Researcher: The surface our antibody Fv covers is mostly helical, with charged side chains around a few hydrophobic ones. It belongs to a carboxymuconolactone decarboxylase-like domain-containing protein from Burkholderiales.

Target: MKSDRYHAGISRLREIYGVVGENVIANLEEIAPDFAKYVAESFGDVYLREGLDLRARELSVVTALATLGSATPQLKVHLHGALSVGCTREEIVEIFMQLAFYAGVPVALNVLFAAKEVFRECDAVSQKATLDR

Starting heavy chain (HC) and light chain (LC): VH: EVQLQESGPSLVKPSQTLSLTCSVTGDNVQYGQWSWIRKFPGNKLEYMGYINHLGELAYHPSLKSRISITRDTSKNQYYLQLNSVTTEDTATYYCARSVYGYWGQGTSVTVSS VL: DIVLTQSPATLSVTPGDSVSLSCRASQSVYKVLHWYQQKSHESPRLLIKYATYRVSGIPSRFSGSGSGTDFTLSINSVETEDFGMYFCQQTDKFPFTFGGGTKLEIK

Predicted starting complex, target first:
């Protein structure tokens, strides 16, 4: 039995991350269904609030994940999300350069290179769609 | 400030292909979700489909055999192609940012012989 | 397909009146229901998202309520700028669908 909160959360994840966001929840349901429910509901509970727009939310979360250093797969998901909600490549690069002052240059380099990979992935998707026509 | 502007023919003959362009400024069509919606005479709205940053496509089931949504990131445009039109395709066509949210101003298309 | 039925089709009011517009879904869409305004010769404008969340910049006289199959858009003290068409949209299940609209007009 799925709640209003669950469906709002799934809809919000799909809006930002597309099928990738839905797949995170679907994959969690296979091994931890109660946690999948918690994640979807909690995401909606926070990300539907008007106190901070999606651009600001995604820039904040990529900064937090960048600082952790060991969450590169989640960092890349949220970098795609940041671009999806209207953040620019320039904004992402600026935030990661700024991070050097607070988390050190090696952290900043690692996440700048992760961002470069995400930009390449986005460009490859765009080029493939053009060629497959 | 995001702006979406539809363009294309205002008159199309039955059995031809309708081709519309959405020109986007203030945002990048490479990212996010980009929709086409149409409004029939009588104020009935139909969500036609979208393309998103992952290259995912979603098409209304009734249109799936004749619709194509594509984009050109170098021009910051995305496109609607609807094949084999009939008079029932007469409508105002809107492009829109996201699956709900901000819409362009719309372009009126009449299908008649 | 999920059918959204809006009522009334037309609502004639005097500025200053308070009104409620109904949207009823053929099956539960939970709270994944949005409200738009479309004035003459303008594009639709999002007012309320996810049944109850008023979008930034929308006047506080607009509010949304409901879940499941029954939804309401309320306008306290209608102003002359509020006249036009109002649509609901669900994005819970593809294909996403719209209601038939309610025309709010001056009495």
């Amino acid at each position: 039995m799925k709640s209003d909160r669950y469906h709002a959360g799934i809809s919000r994840l799909r809006e930002i991350y597309g099928v990738v966001g839905e797949n995170v929840i679907a994959n969690l349901e296979e091994i931890a269904p109660d946690f999948a429910k918690y994640v979807a509901e909690s995401f909606g509970d926070v990300y539907l609030r008007e106190g901070l727009d999606l651009r600001a939310r995604e820039l904040s979360v990529v900064t937090a994940l960048a600082t952790l250093g060991s969450a590169t797969p989640q960092l890349k998901v949220h970098l795609h999300g940041a671009l999806s909600v209207g953040c620019t490549r320039e904004e992402i690069v600026e935030i990661f350069m700024q991070l050097a002052f607070y988390a050190g240059v090696p952290v900043a380099l690692n996440v700048l290179f992760a961002a470069k990979e995400v930009f390449r992935e986005c460009d490859a998707v765009s080029q493939k769609a053009t060629l497959d026509r | 400030e995001v702006q979406l502007q539809e363009s294309g023919p205002s008159l199309v003959k039955p059995s031809q292909t309708l081709s519309l362009t959405c020109s986007v400024t203030g945002d990048n069509v490479q990212y996010g979700q980009w929709s086409w919606i149409r409004k029939f005479p009588g104020n009935k709205l139909e969500y036609m489909g979208y393309i998103n940053h992952l290259g995912e496509l979603a098409y209304h089931p009734s249109l799936k055999s004749r619709i194509s949504i594509t984009r050109d990131t170098s021009k910051n445009q995305y496109y609607l192609q609807l094949n084999s039109v009939t008079t029932e395709d007469t409508a105002t066509y809107y492009c829109a940012r996201s699956v709900y949210g901000y819409w362009g101003q719309g372009t009126s298309v009449t299908v008649s012989s | 397909d999920i059918v959204l039925t809006q009522s009334p089709a037309t609502l004639s009011v005097t500025p200053g009146d308070s009104v409620s517009l109904s949207c009823r879904a053929s099956q539960s869409v939970y709270k994944v229901l949005h409200w738009y305004q479309q004035k003459s010769h303008e594009s639709p404008r999002l007012l309320i998202k996810y049944a109850t969340y008023r979008v930034s910049g929308i006047p506080s006289r607009f509010s949304g309520s409901g879940s499941g199959t029954d939804f309401t858009l309320s306008i306290n003290s209608v102003e002359t700028e509020d006249f036009g068409m109002y649509f609901c949209q669900q994005t819970d299940k593809f294909p996403f669908t719209f209601g038939g609209g309610t025309k709010l007009e001056i009495k």

Modeller: Every structure and outcome here is computed, and none is measured in a lab. Numbering is sequential along each chain, and each step is compared with the parent, the best design so far.

Researcher: HC Tyr31, in CDR-H1, rests against target Leu83 and Cys122 and hydrogen-bonds to Arg89. Before I order Y31D, is it predicted to hurt binding?

Modeller: Yes, predicted binding suffers. Aspartate keeps only Leu83, and HC Gln30 loses its hydrogen bond to target Asp123. The short acid probably cannot cover what the ring does.

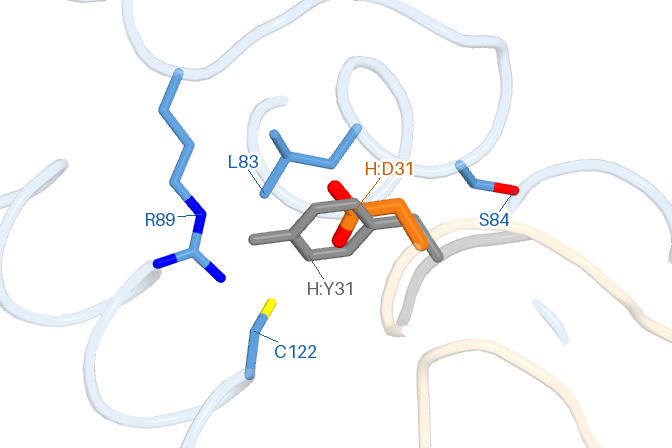
HC Y31D near target Leu83, Arg89 and Cys122, with the old side chain gray, the new one orange and target residues blue. Throughout, dashed lines are the polar contacts of just the one model drawn; the discussion ignores those that don't recur across predictions.

Researcher: HC Gly32 just grazes target Ser84. In the model, does G32S tighten or loosen the complex?

Modeller: It loosens it. Serine hydrogen-bonds to the Ser84 backbone, but CDR-H2 loses its contacts with target Gly18 and Val19. Making room for a side chain may displace that neighbouring loop.

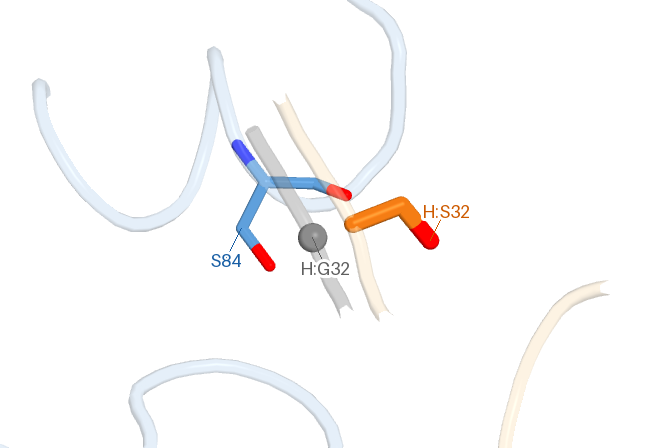
HC G32S beside target Ser84.

Researcher: LC Tyr30, in CDR-L1, lies against target Asp4 and His7. How does Y30L affect the computed favourability of binding?

Modeller: It falls sharply, and the model can no longer place the binder reliably. That leaves no contacts to interpret, though a flat ring plausibly suits the histidine better than branched leucine.

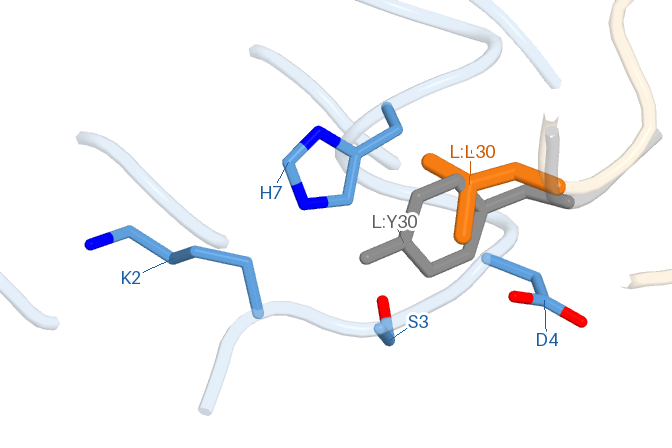
LC Y30L with target Lys2, Ser3, Asp4 and His7.

Researcher: Nearby, LC Val32 touches target His7 and Ser11. Should I expect V32L to hurt binding?

Modeller: Yes, predicted binding weakens. Leucine touches the same residues, while HC Leu54 loses target Gly18. The contacts explain little, but extra bulk may shift the Fv.

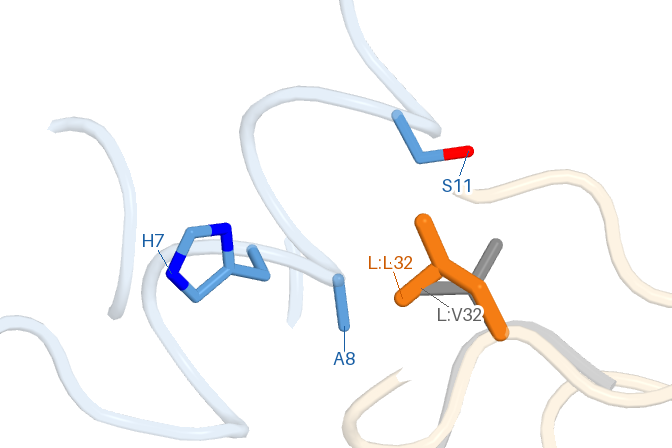
LC V32L with target His7, Ala8 and Ser11.

Researcher: Does V32S, replacing that same valine, tighten or loosen the modelled complex?

Modeller: It loosens it greatly, leaving no dependable binding geometry. Together with leucine, this suggests the spot needs a compact nonpolar side chain.

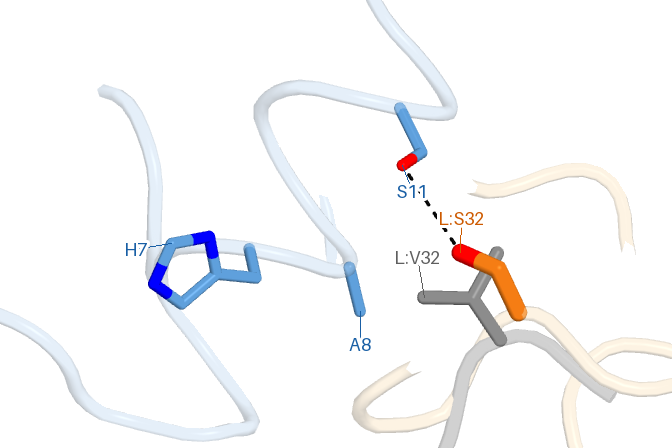
LC V32S with target His7, Ala8 and Ser11.

Researcher: LC Phe96, in CDR-L3, has no consistent target contact. What does F96W do to the computed favourability of binding?

Modeller: It goes up, so F96W joins the parent. Tryptophan only brushes target Arg14, too little to explain the gain. The larger ring might support the surrounding loops.

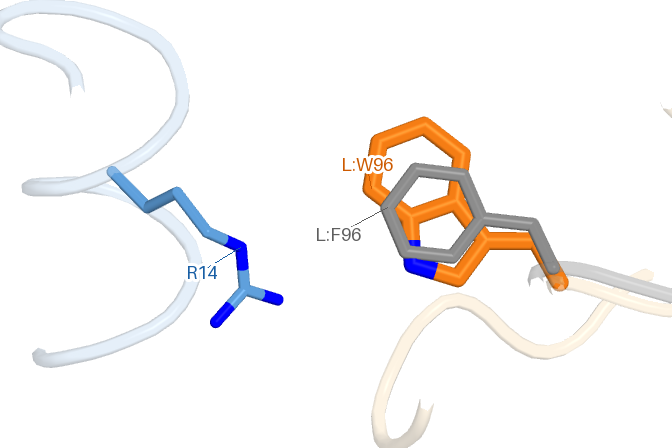
LC F96W near target Arg14.

Researcher: HC Gln30 now hydrogen-bonds to target Asp123, Ser126 and the Cys122 backbone. Is Q30E predicted to hurt binding?

Modeller: Yes, it is. Glutamate keeps Ser126 and forms a salt bridge with target Arg89, but loses the other hydrogen bonds and sits close to negatively charged Asp123. A neutral amide, able to donate hydrogen bonds, seems the better match.

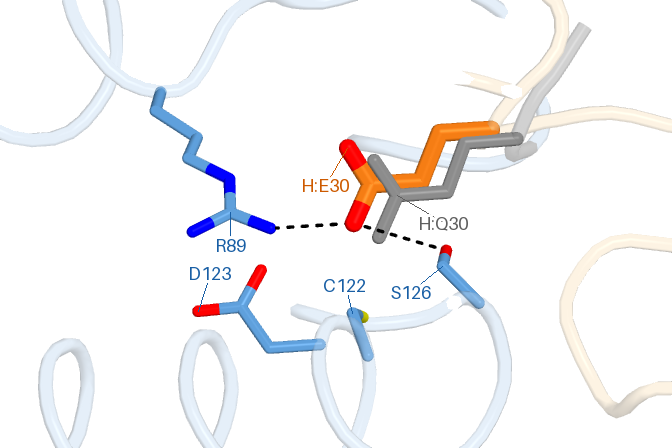
HC Q30E among target Arg89, Cys122, Asp123 and Ser126.

Researcher: HC Tyr31 still contacts target Leu83, Cys122 and Arg89. On this parent, does Y31D tighten or loosen the modelled complex?

Modeller: It loosens it substantially. Aspartate keeps Leu83 and this time pairs with Arg89, while HC His53 trades target Tyr17 for His80. But the Cys122 contact goes, and HC Gln30 loses its bonds to Cys122 and Ser126. A salt bridge apparently cannot replace the ring.

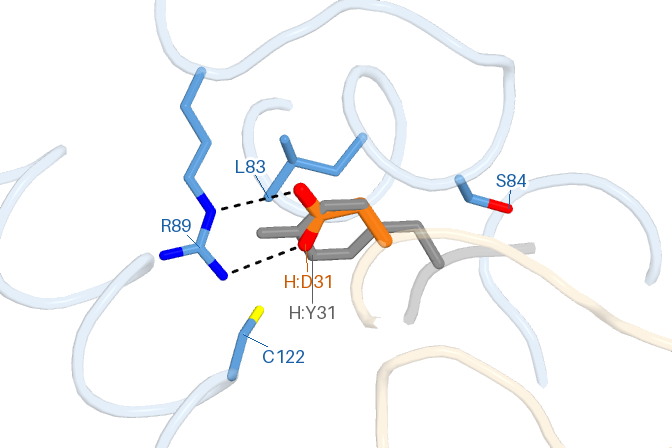
HC Y31D with target Leu83, Ser84, Arg89 and Cys122.

Researcher: LC Thr91, in CDR-L3, hydrogen-bonds through its backbone to target Arg14. How does the computed favourability of binding respond to T91I?

Modeller: It rises, and T91I is carried forward. Isoleucine settles against target Glu15. It keeps threonine's branching and adds nonpolar surface, which probably suits the carbon stretch of that glutamate.

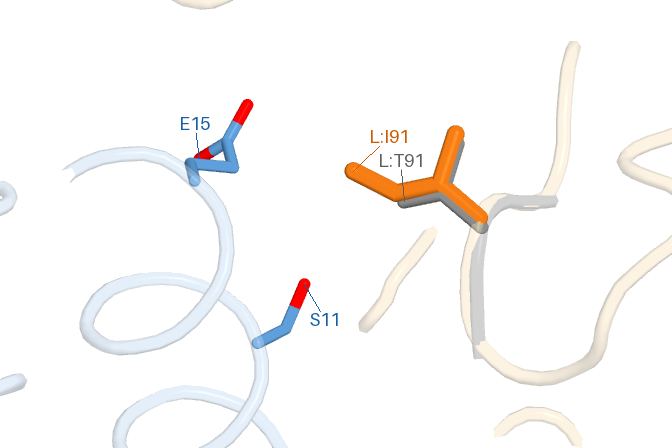
LC T91I with target Ser11 and Glu15.

Researcher: LC Tyr50, in CDR-L2, contacts target Ala8, Ser11, Glu15 and Leu48, and hydrogen-bonds to Ser11, Glu15 and the Arg12 backbone. Before I order Y50R, is it expected to hurt binding?

Modeller: Yes, severely, and no trustworthy arrangement of the complex emerges. Arginine could in principle pair with Glu15, but it likely misses the ring's fit and brings positive charge near Arg12.

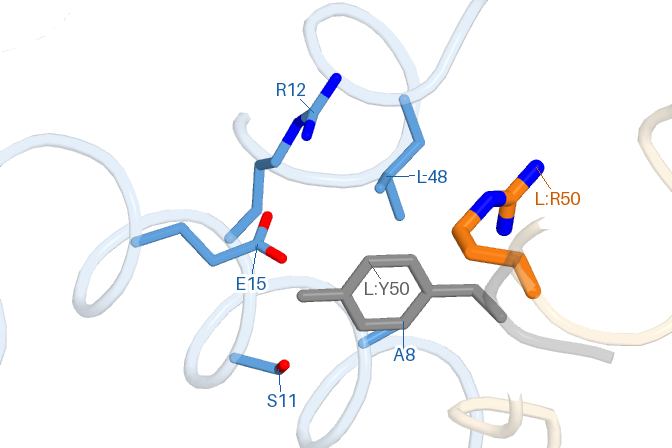
LC Y50R with target Ala8, Ser11, Arg12, Glu15 and Leu48.

Researcher: This step combines HC Y31W and LC S56H. Tyr31 has its usual partners, and Ser56, in CDR-L2, bonds through its backbone to target Glu50. Is the modelled complex tighter or looser?

Modeller: Looser. Histidine keeps the backbone bond. Tryptophan touches target Leu83, Arg89 and Cys122 but lacks the Arg89 hydrogen bond, and HC Gln30 loses target Cys122 and Ser126. Those losses may matter, though this step cannot separate the mutations.

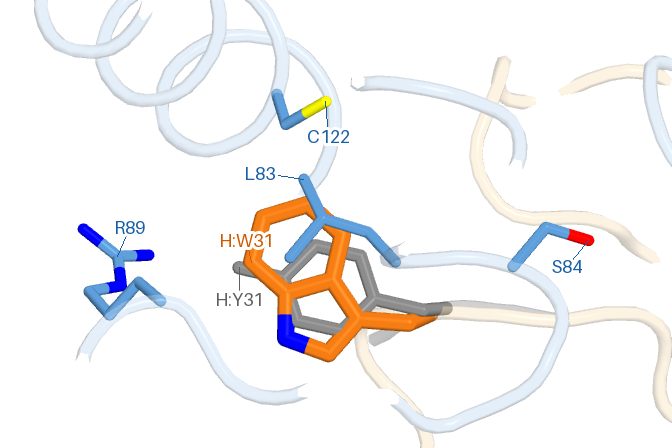
HC Y31W with target Leu83, Ser84, Arg89 and Cys122.

Researcher: HC Val99, in CDR-H3, leans on target Glu15, and LC Ser56 still bonds to target Glu50. How do HC V99Q and LC S56K together affect the computed favourability of binding?

Modeller: It drops a long way. Glutamine hydrogen-bonds to target Ser84 and the Glu15 backbone, and lysine keeps the backbone bond to Glu50. However, neither HC position 99 nor LC Tyr50 now packs with Glu15, and Tyr50 loses its bond to the target Arg12 backbone. Lost packing may outweigh the new bonds, but either mutation could be responsible.

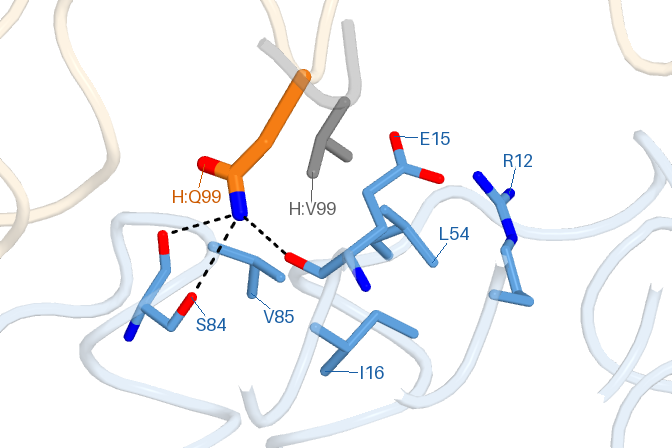
HC V99Q with target Arg12, Glu15, Ile16, Leu54, Ser84 and Val85.

Researcher: LC Tyr53, in CDR-L2, covers target Leu48 and Arg49. Would you predict that Y53Q hurts binding?

Modeller: Yes. Glutamine keeps only Leu48, while LC Val32 slips off target Ser11 and LC Tyr50 loses some of its hold on target Arg12 and Glu15. The ring may steady this whole side of the interface.

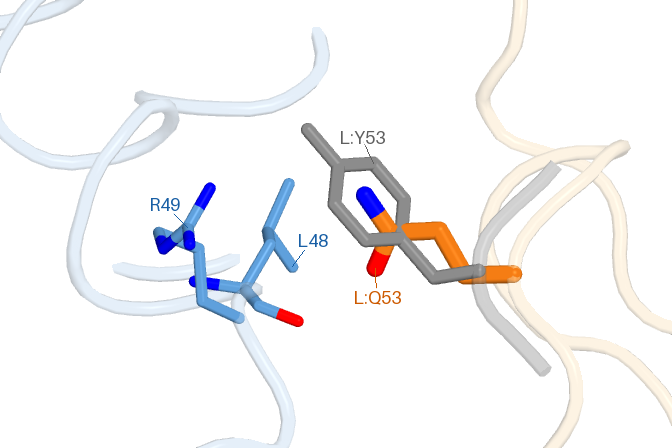
LC Y53Q beside target Leu48 and Arg49.

Researcher: In CDR-H2, HC Asn52 hardly reaches target Gly18, and HC Leu54 touches target Gly18 and Val20. Do N52F and L54M together tighten or loosen the modelled complex?

Modeller: They tighten it, and both enter the parent. Phenylalanine lies across target Ile16, Tyr17 and Gly18, while methionine reaches target His80, Glu121, Cys122 and Val125. HC His53 moves from target Tyr17 and Ser84 to Leu83 and His80, hydrogen-bonding to the latter. Broader nonpolar coverage is a likely reason, but the credit belongs to the pair.

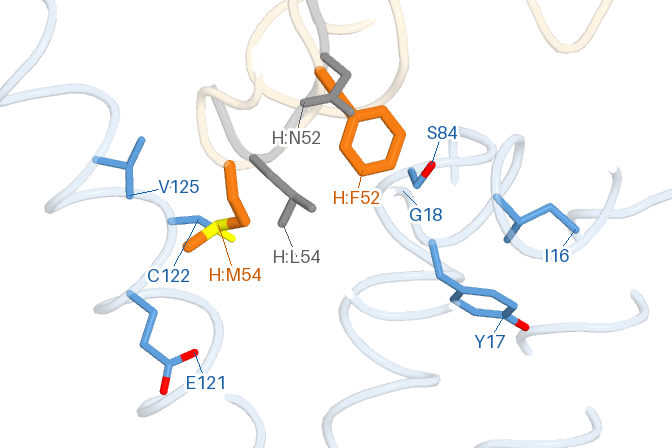
HC N52F and L54M with target Ile16, Tyr17, Gly18, Ser84, Glu121, Cys122 and Val125.

Researcher: HC Tyr31 retains target Leu83, Cys122 and its hydrogen bond to Arg89. What does Y31W alone do to the computed favourability of binding?

Modeller: It goes down. Tryptophan touches the same residues without that hydrogen bond, although HC Gln30 gains one to Arg89. Given the aspartate results too, tyrosine's combination of ring and hydroxyl seems to fit best.

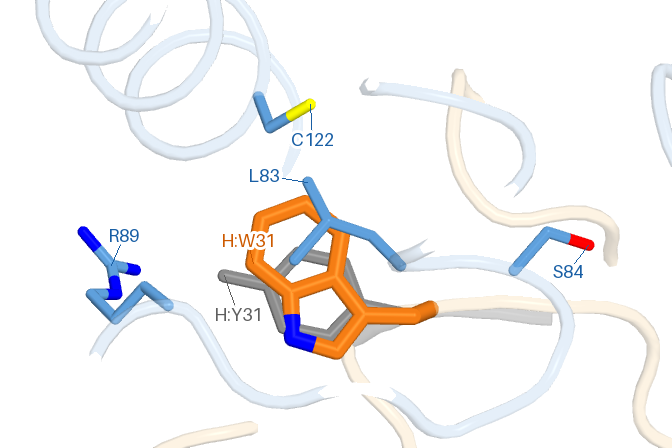
HC Y31W with target Leu83, Ser84, Arg89 and Cys122.

Researcher: Which design comes out best overall?

Modeller: The one carrying HC N52F and L54M with LC T91I and F96W. It is predicted to bind far better than the start, with a confidently modelled interface.

Its sequence: VH: EVQLQESGPSLVKPSQTLSLTCSVTGDNVQYGQWSWIRKFPGNKLEYMGYIFHMGELAYHPSLKSRISITRDTSKNQYYLQLNSVTTEDTATYYCARSVYGYWGQGTSVTVSS VL: DIVLTQSPATLSVTPGDSVSLSCRASQSVYKVLHWYQQKSHESPRLLIKYATYRVSGIPSRFSGSGSGTDFTLSINSVETEDFGMYFCQQIDKFPWTFGGGTKLEIK

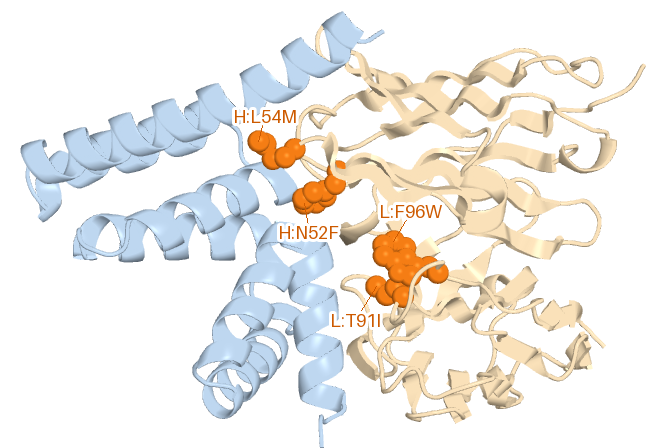
The final complex, with the target pale blue, the binder pale orange and side chains that differ from the start as orange spheres.

Researcher: So what does this target want from a binder?

Modeller: The predictions favour aromatic rings and well-sized nonpolar side chains, backed by neutral hydrogen bonds. On the LC, that means tyrosines at 30, 50 and 53, covering the target's first helix and Leu48 and Arg49. It also means compact Val32 against target His7 and Ser11, Ile91 against target Glu15, and Trp96 at the edge.

On the HC, they favour Gln30 near target Asp123, Tyr31 bridging target Leu83, Cys122 and Arg89, and glycine at 32. The Phe52 and Met54 pair covers the target from Ile16 across to Val125.

They argue against acids at HC 30 or 31, arginine at LC 50, extra bulk at HC 31 or LC 32, and giving up packing merely to gain a hydrogen bond or salt bridge.